A helix covered in charged side chains is an awkward thing to bind. Its charges are already comfortable in water, and its few hydrophobic groups lie among them, so a binder must cover the greasy spots without stranding a charge. The site on the flagellar protein FliJ from a Tissierellia bacterium poses this problem: it is a helical stretch rich in glutamate and aspartate, interspersed with lysine, arginine and aliphatic residues. Every structure and binding outcome described here is computed, not measured.

Target sequence: MFKFRLQRILNHKEDIEKQKKEIFGALTIKLTEEEDILQAIEEERFITIKKSNIEKSTGNIVKLKYYDNYLKMLKERIERQTDVIERLKVEVEIAKLDMLDAVKETKAFEKIKEKDYEKYLYEEKKNEEKLIDSIVTFNTSTRDED

Starting binder sequence: DDEDDDDDDDDDVEDFVRRAAPNRRIIRRLIRQIKDLFEEGDFSPESAFQLQRLQRLARRGSSLRSYSKIIRALRILLRVLRREIARQRRSQ

Predicted complex (target, then binder):
């Protein structure tokens, strides 16, 4: 019966791999959420530009100054949100590298297990050959006594 | 099946070191540029933490693919910090 001596370590590596995959997945979801926020700010900016252009035809200087100030604020929010998204992309790449390292380590132990299993099968074949030889020797010795 | 066979990887540590050298030079250059920006401006501790993690990954890197990913991340970080410096300069 085959028993892998490093099975507890392999199980631990599989747990780490699962943990790293979960971290990567959570960061990817967060990136999507932050990208959705940027899209909403971009949409508000386009709506505000449209409203500002309508007010140019009315000549209301107070409203035009209001829209100009608001558009400046929205542009600053877009810049800050873009930086949030790009910093989060750095975190996603780091988490991906950590996950890939964990996958590679799991695969390394799986390969060791495969080699150990092949050695086990080879030793089982040798033990079977020894058993057969012992049976032949015993049968030969028993027949001579009879 | 054959995908689990690492025999091509076992034989050529020197070839990997030679092929990885350009990427390691790029990584060192990008890290230096980011550290220079840290001297020029005030940045959140998050940026320093991100650089530190990328430096650790680069020291432990074992494949050309991982170096390419580290370079991509360093370029993004450098771009973000340059934009922040430019904003700081404009508000002065």

The binder, a 92-residue miniprotein, lays its second and third helices against the site. Binder Q50, L54, L57 and I76 cover the target's V90, I94 and L97, while arginines along helix 3 meet target acids. Each candidate is made from the best design so far, the incumbent, and is compared with it.

## Candidate 1: V80I

Following V80I, the target is predicted to be bound better than by the starting design. Binder position 80, in helix 3, rests against the target's E86 and R87 both before and after. Charged side chains have hydrocarbon stems, and the extra carbon of isoleucine probably covers these more fully. Elsewhere, binder A73 comes up against target E93, while binder R90 loses its salt bridge to target E79. This candidate becomes the incumbent.

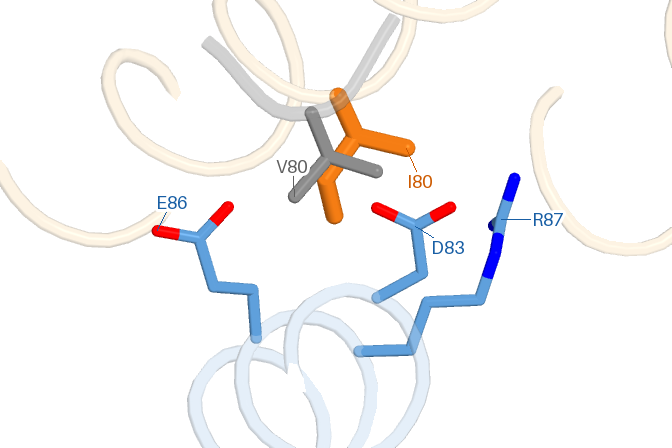
V80I beside target D83, E86 and R87, with the old side chain in gray, the new one in orange and target residues in blue. Throughout, dashed lines are the polar contacts of just the one model drawn; the text goes by what most predictions agree on, which may be fewer bonds.

## Candidate 2: L57H and S62W

If L57H and S62W are tested together, they should come out ahead of the incumbent. In helix 2, binder L57 touches the target's I94 and L97. Histidine gives up I94 but keeps L97 and hydrogen-bonds to target D98 and D101, which suits a spot where a hydrophobic patch meets acids. In the loop, tryptophan only grazes target K104, to which serine was hydrogen-bonded. Binder Q50 and I70 also gain contact with target I94 and L97, respectively. Histidine looks the likelier contributor, but neither substitution is tested alone. Both are carried forward.

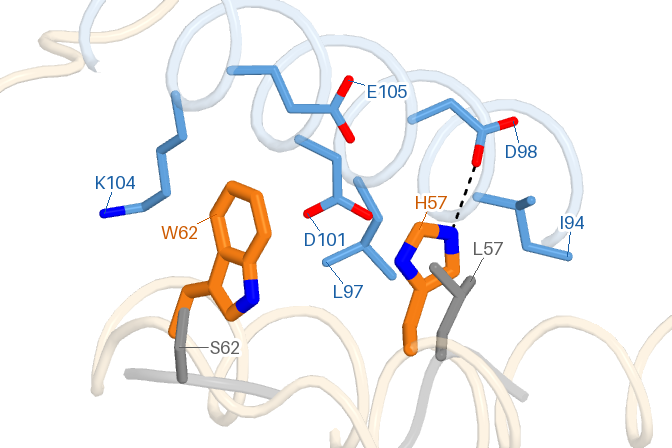
L57H and S62W with target I94, L97, D98, D101 and K104.

## Candidate 3: R83K

Benchmarked against the incumbent, the R83K variant ranks about equally for predicted binding. In helix 3 of the binder, lysine forms the same salt bridges to target D83 and E86 as arginine does. A positive charge on a long arm seems sufficient here. The incumbent stays.

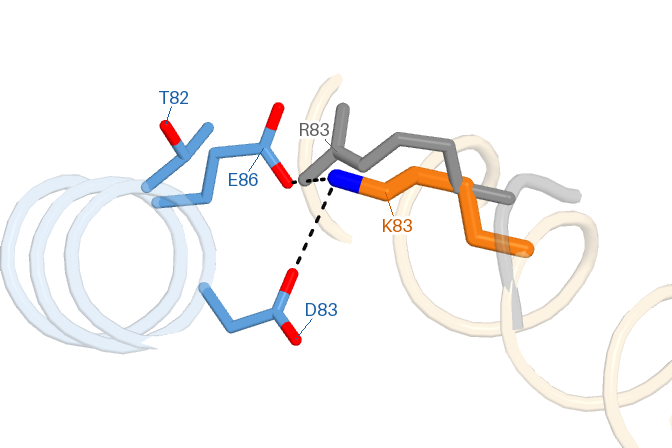
R83K near target D83 and E86.

## Candidate 4: S47L and L77Y

The computed outcome of S47L with L77Y is a large loss of binding. Binder S47, in helix 2, hydrogen-bonds to target R87, which leucine cannot do. In helix 3, tyrosine makes as little contact with target V90 as leucine did. Binder E84 also loses its salt bridge to target R87, and binder Q50 leaves target I94. Stripping polar partners from the target's arginine may be costly, and new contacts from binder W62 do not compensate. The pair is discarded.

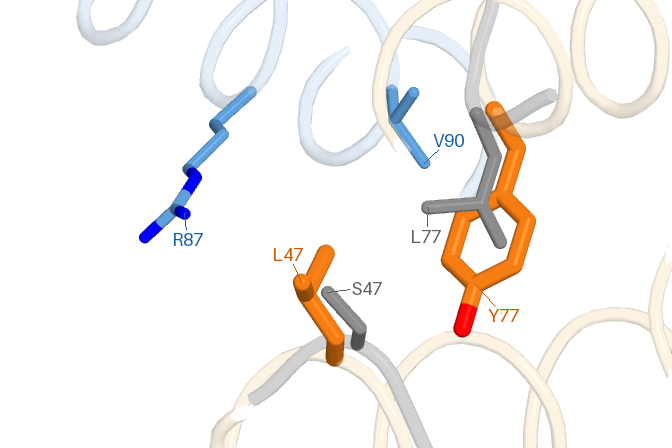
S47L and L77Y near target R87 and V90.

## Candidate 5: R60E and I80E

Following R60E and I80E, the target is expected to be bound far worse than by the incumbent. The complex cannot be modelled reliably, so only the old contacts offer clues. Binder R60, in helix 2, forms salt bridges with target D101 and E105, and binder I80 lies against target E86 and R87. Each new glutamate would sit near a target acid, making repulsion a plausible cause. Neither is kept.

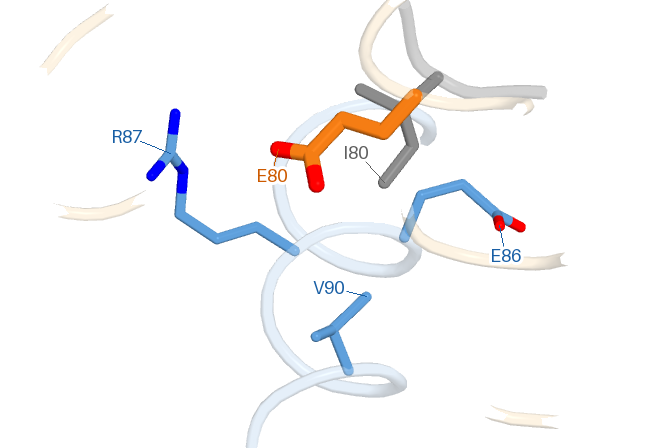
I80E with target E86, R87 and V90.

## Candidate 6: E46R and Q50L

If E46R and Q50L are tested, they should come out behind the incumbent. In helix 2, binder R46 turns a like-charge encounter with target E91 into a salt bridge. However, binder R53 loses its own bridge to E91, and L50, though still covering target V90 and I94, cannot supply glutamine's hydrogen bond to that acid. The new pairing may simply be worth less than what it replaces. The incumbent stays.

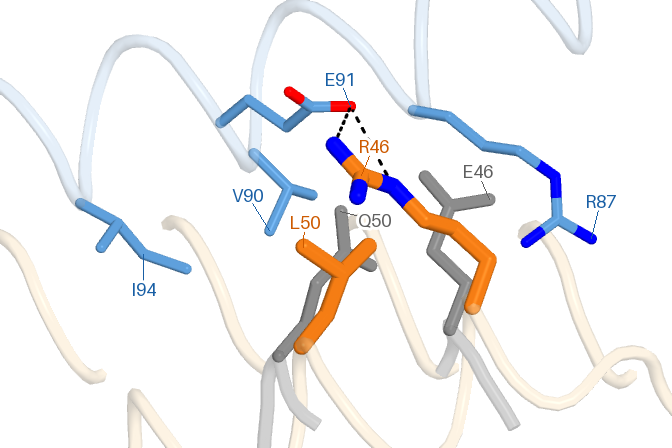
E46R and Q50L around target V90, E91 and I94.

## Candidate 7: S66E and I80T

Against the incumbent, the variant with S66E and I80T ranks lower for predicted binding. Binder position 66, in helix 3, only brushes target L97 with either side chain. The smaller, more polar T80 largely withdraws from target E86 and R87, and binder I76 and R83 both lose hold of E86. This suggests that bulk at position 80 helps seat the helix, although the added acid may share the blame. Both are dropped.

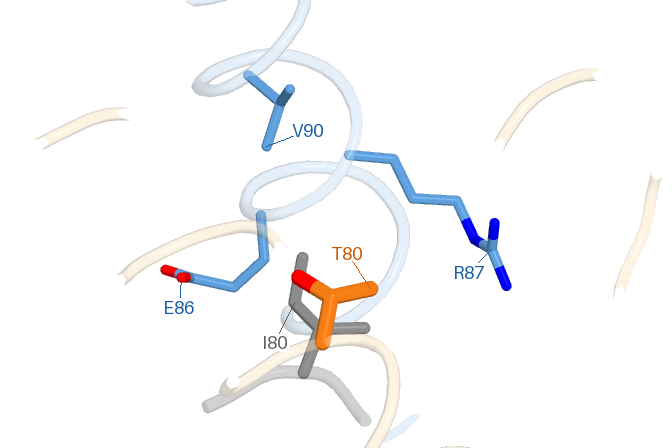
I80T near target E86, R87 and V90.

## Candidate 8: H57F and L77E

The predicted outcome of H57F with L77E is a loss of binding. Phenylalanine cannot make histidine's hydrogen bonds to target D98 and D101, and lies instead against E93, I94 and L97. Binder E77 gains a salt bridge to target R87, but the whole binder shifts, and its Q50 loses target V90, E91 and I94. Either substitution could drive the shift, so the value of the histidine remains an inference. The incumbent stays.

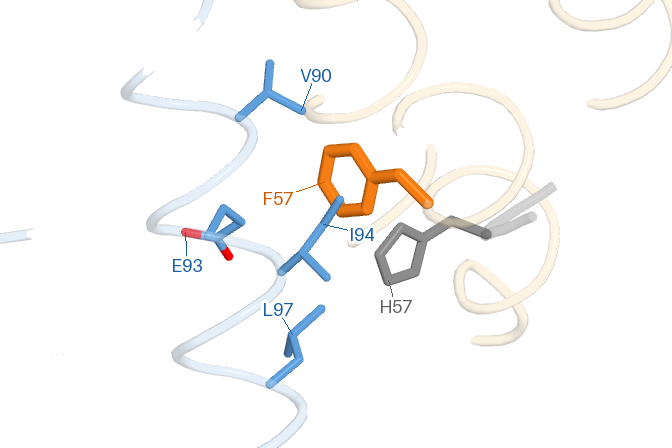
H57F near target E93, I94 and L97, with the old binder laid onto the new pose.

## Candidate 9: I80V

Following I80V, the target should be bound worse than by the incumbent. Valine still touches target E86 and R87, but binder R83 loses its salt bridge to E86. This single reversal agrees with the first candidate: one carbon matters here, probably through a closer fit. Isoleucine is retained.

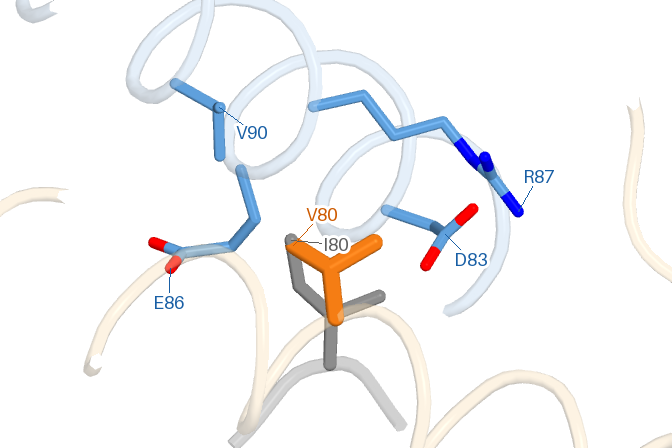
I80V beside target D83, E86 and R87.

## Candidate 10: W62D and K69I

If W62D and K69I are tested, they should come out ahead of the incumbent. In the binder's loop, aspartate replaces a glancing contact with a salt bridge to target K104. In helix 3, binder K69 lies along target K96, L97 and L100, putting like charges close together. Isoleucine removes that repulsion and nestles against E93, K96 and L97, while binder R65 takes over contact with L100. Both changes make chemical sense, and their shares cannot be separated. This is the new incumbent.

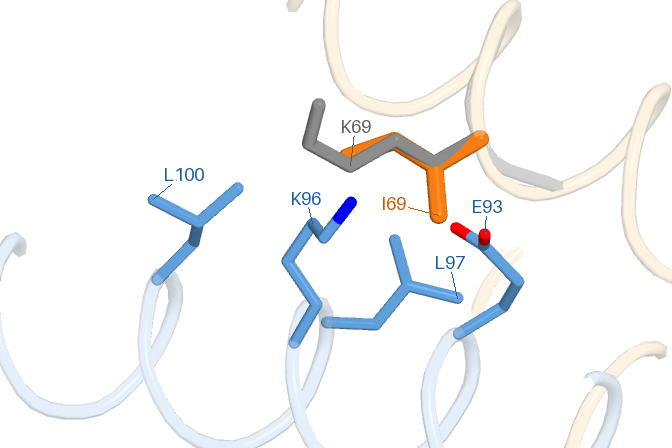
K69I among target E93, K96, L97 and L100.

## Candidate 11: D6P and I76T

Benchmarked against the incumbent, the variant with D6P and I76T ranks about equally in the predictions. Binder position 6, in the N-terminal loop, has no lasting contact with the target. In helix 3, T76 keeps isoleucine's contacts with target E86 and V90, perhaps because it shares the branch at the beta carbon. Neither is adopted.

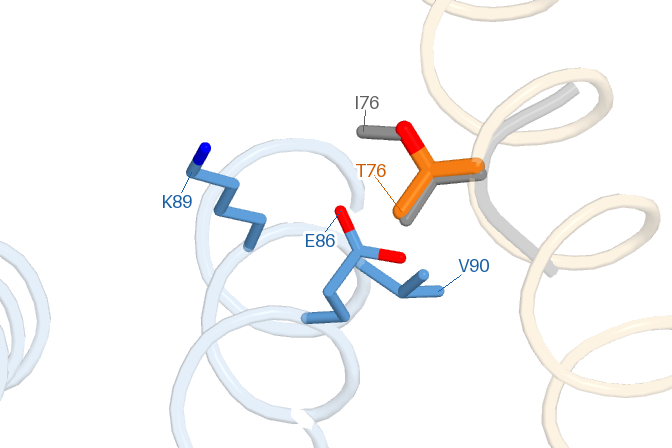
I76T with target E86, K89 and V90.

## Candidate 12: E46P and R65Q

The expected outcome of E46P with R65Q is no real change in binding. Proline removes the binder acid next to target E91 without making a contact of its own, which hints that this repulsion costs little. Binder Q65 rests against target L100 as arginine did, presumably using its stem. The incumbent stays.

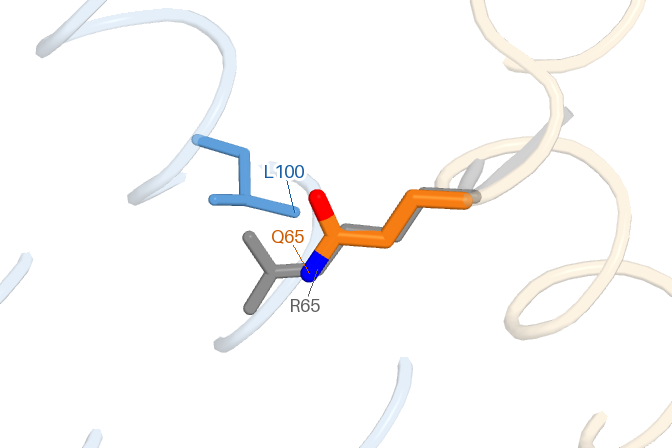
R65Q beside target L100.

## Candidate 13: I76T and R83K

Following I76T and R83K, the target should be bound about as well as by the incumbent. Binder T76 still meets target E86 and V90, and binder K83 still pairs with target D83 and E86. Substitutions tolerated in separate candidates appear tolerable together, but give no reason to switch.

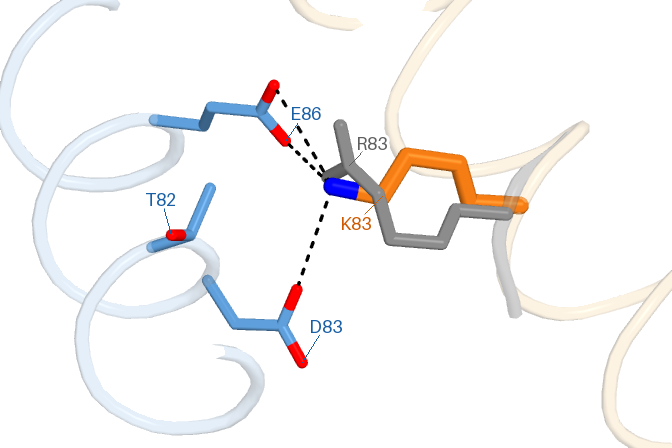
R83K with target T82, D83 and E86.

## Candidate 14: A73L and I76L

If A73L and I76L are tested, they should come out behind the incumbent. Binder L73 touches target E93, as alanine does, while L76 keeps target V90 but loses E86. Farther away, binder S47, Q50 and R65 lose contacts with target R87, V90 and L100, respectively. Extra bulk at 73 or altered branching at 76 may unsettle the helices. The pair is rejected.

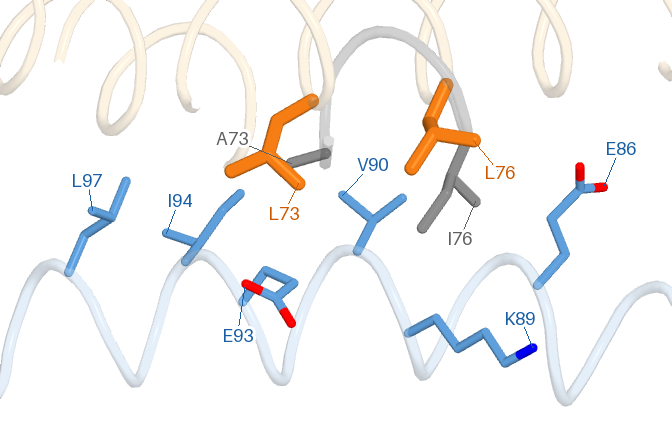
A73L and I76L facing target E86, V90 and E93.

## Candidate 15: S66D and A73K

Against the incumbent, the variant with S66D and A73K ranks far lower for predicted binding. No trustworthy arrangement of the complex emerges, so its contacts cannot explain the result. Lysine might seem a natural partner for target E93, but may not fit where alanine sits. Aspartate at 66 also adds negative charge near an acidic surface. Neither is kept.

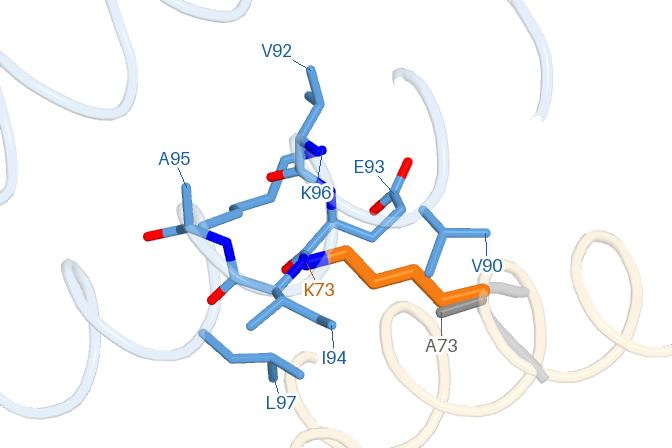
A73K near target V90, E93 and L97, with the variant laid onto the earlier design's pose.

## Candidate 16: E3D and R83K

The computed outcome of E3D with R83K is essentially unchanged binding. Binder position 3 makes no steady contact with the target, and lysine again preserves the salt bridges to target D83 and E86. The incumbent stays.

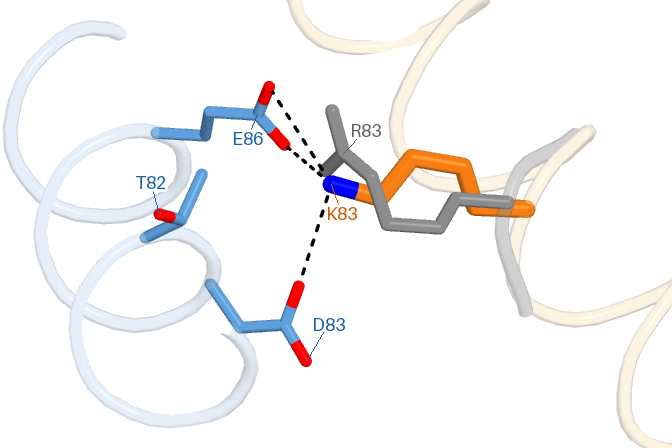
R83K beside target D83 and E86.

## Candidate 17: D1N and E3D

Following D1N and E3D, the target is predicted to be bound about as well as by the incumbent. Both lie in the binder's N-terminal loop, and neither engages the target before or after, so even removing a charge seems to matter little. They are not carried forward.

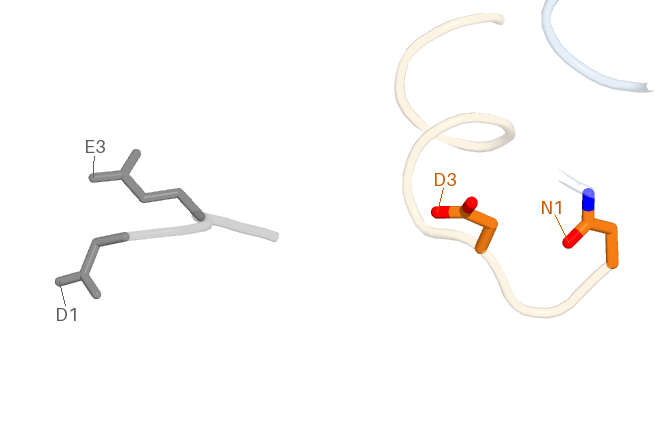
D1N and E3D, with the old binder laid onto the new pose and no target residue close enough to draw.

## Candidate 18: R65E and A73G

If R65E and A73G are tested, they should come out level with the incumbent. Binder E65 still touches target L100 despite the reversed charge. G73 only skims target V90 and E93, while binder E46 gains a salt bridge to target R87. Position 73 seems to accept shrinking more readily than growth, though each variant there has a companion substitution. The incumbent stays.

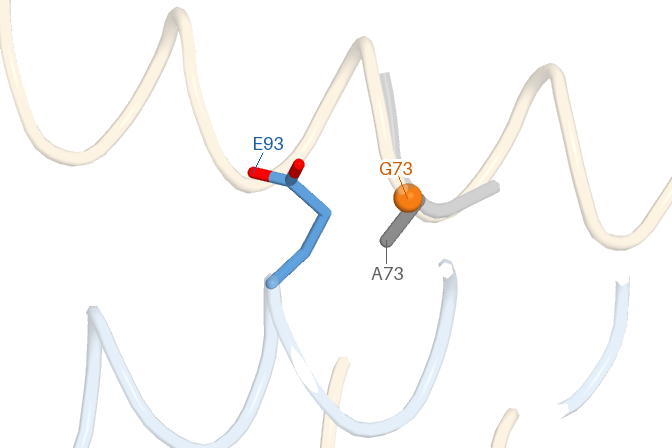
A73G beside target E93.

## Candidate 19: S66K and R83K

Benchmarked against the incumbent, the variant with S66K and R83K ranks about equally for predicted binding. Binder K66 lies against target L97 and reaches D101 with a salt bridge, while binder K83 keeps its usual partners. The added contacts bring no clear benefit, perhaps because ordering and desolvating a lysine costs as much as they return. The incumbent stays.

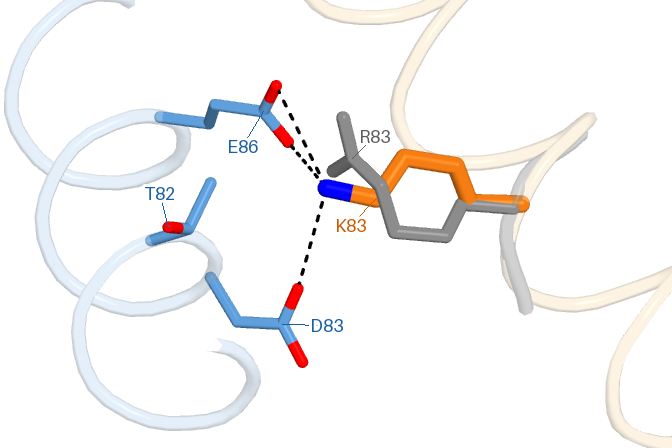
R83K next to target T82, D83 and E86.

## What the target wants

The best design overall is candidate 10, which differs from the start by L57H, S62D, K69I and V80I. It is predicted to bind far better than the starting design, with a confidently modelled interface.

Final binder sequence: DDEDDDDDDDDDVEDFVRRAAPNRRIIRRLIRQIKDLFEEGDFSPESAFQLQRLQRHARRGDSLRSYSIIIRALRILLRILRREIARQRRSQ

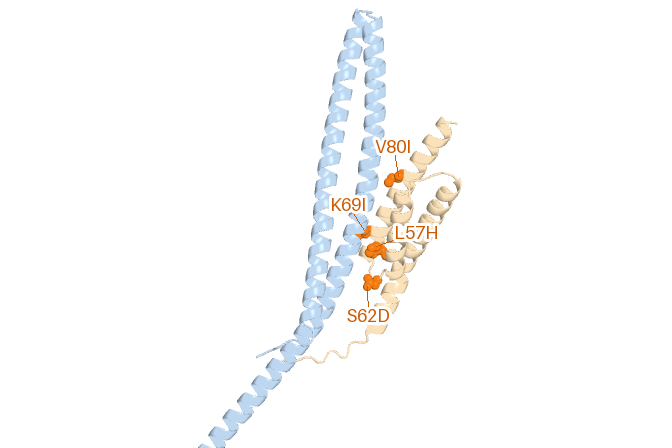
The whole final complex, with the target in pale blue, the binder in pale orange and side chains that differ from the start as orange spheres.

The predictions favor a binder that covers the target's V90, I94 and L97, along with the stems of neighboring charged residues. Binder L54, I69, I70, I76 and I80 do this work. The clearest preference is for isoleucine over valine at 80, while 76 accepts threonine and 73 appears best kept small.

Around that strip, the predictions favor matched polar groups. Binder S47 and E84 serve target R87, Q50 and R53 serve E91, H57 serves D98 and D101, and D62 serves K104. Positive side chains at binder 60, 72, 79, 83 and 87 meet target acids, with lysine as suitable as arginine at 83. Binder 65 and the N-terminal positions tried are permissive.

The changes to avoid, inferred mostly from paired substitutions, are placing acids at binder 60 or 80, enlarging 73, and trading the hydrogen bonds at 47, 50 or 57 for hydrophobic bulk. In these models, a new salt bridge is no guarantee of a gain, especially when established contacts are lost along the way.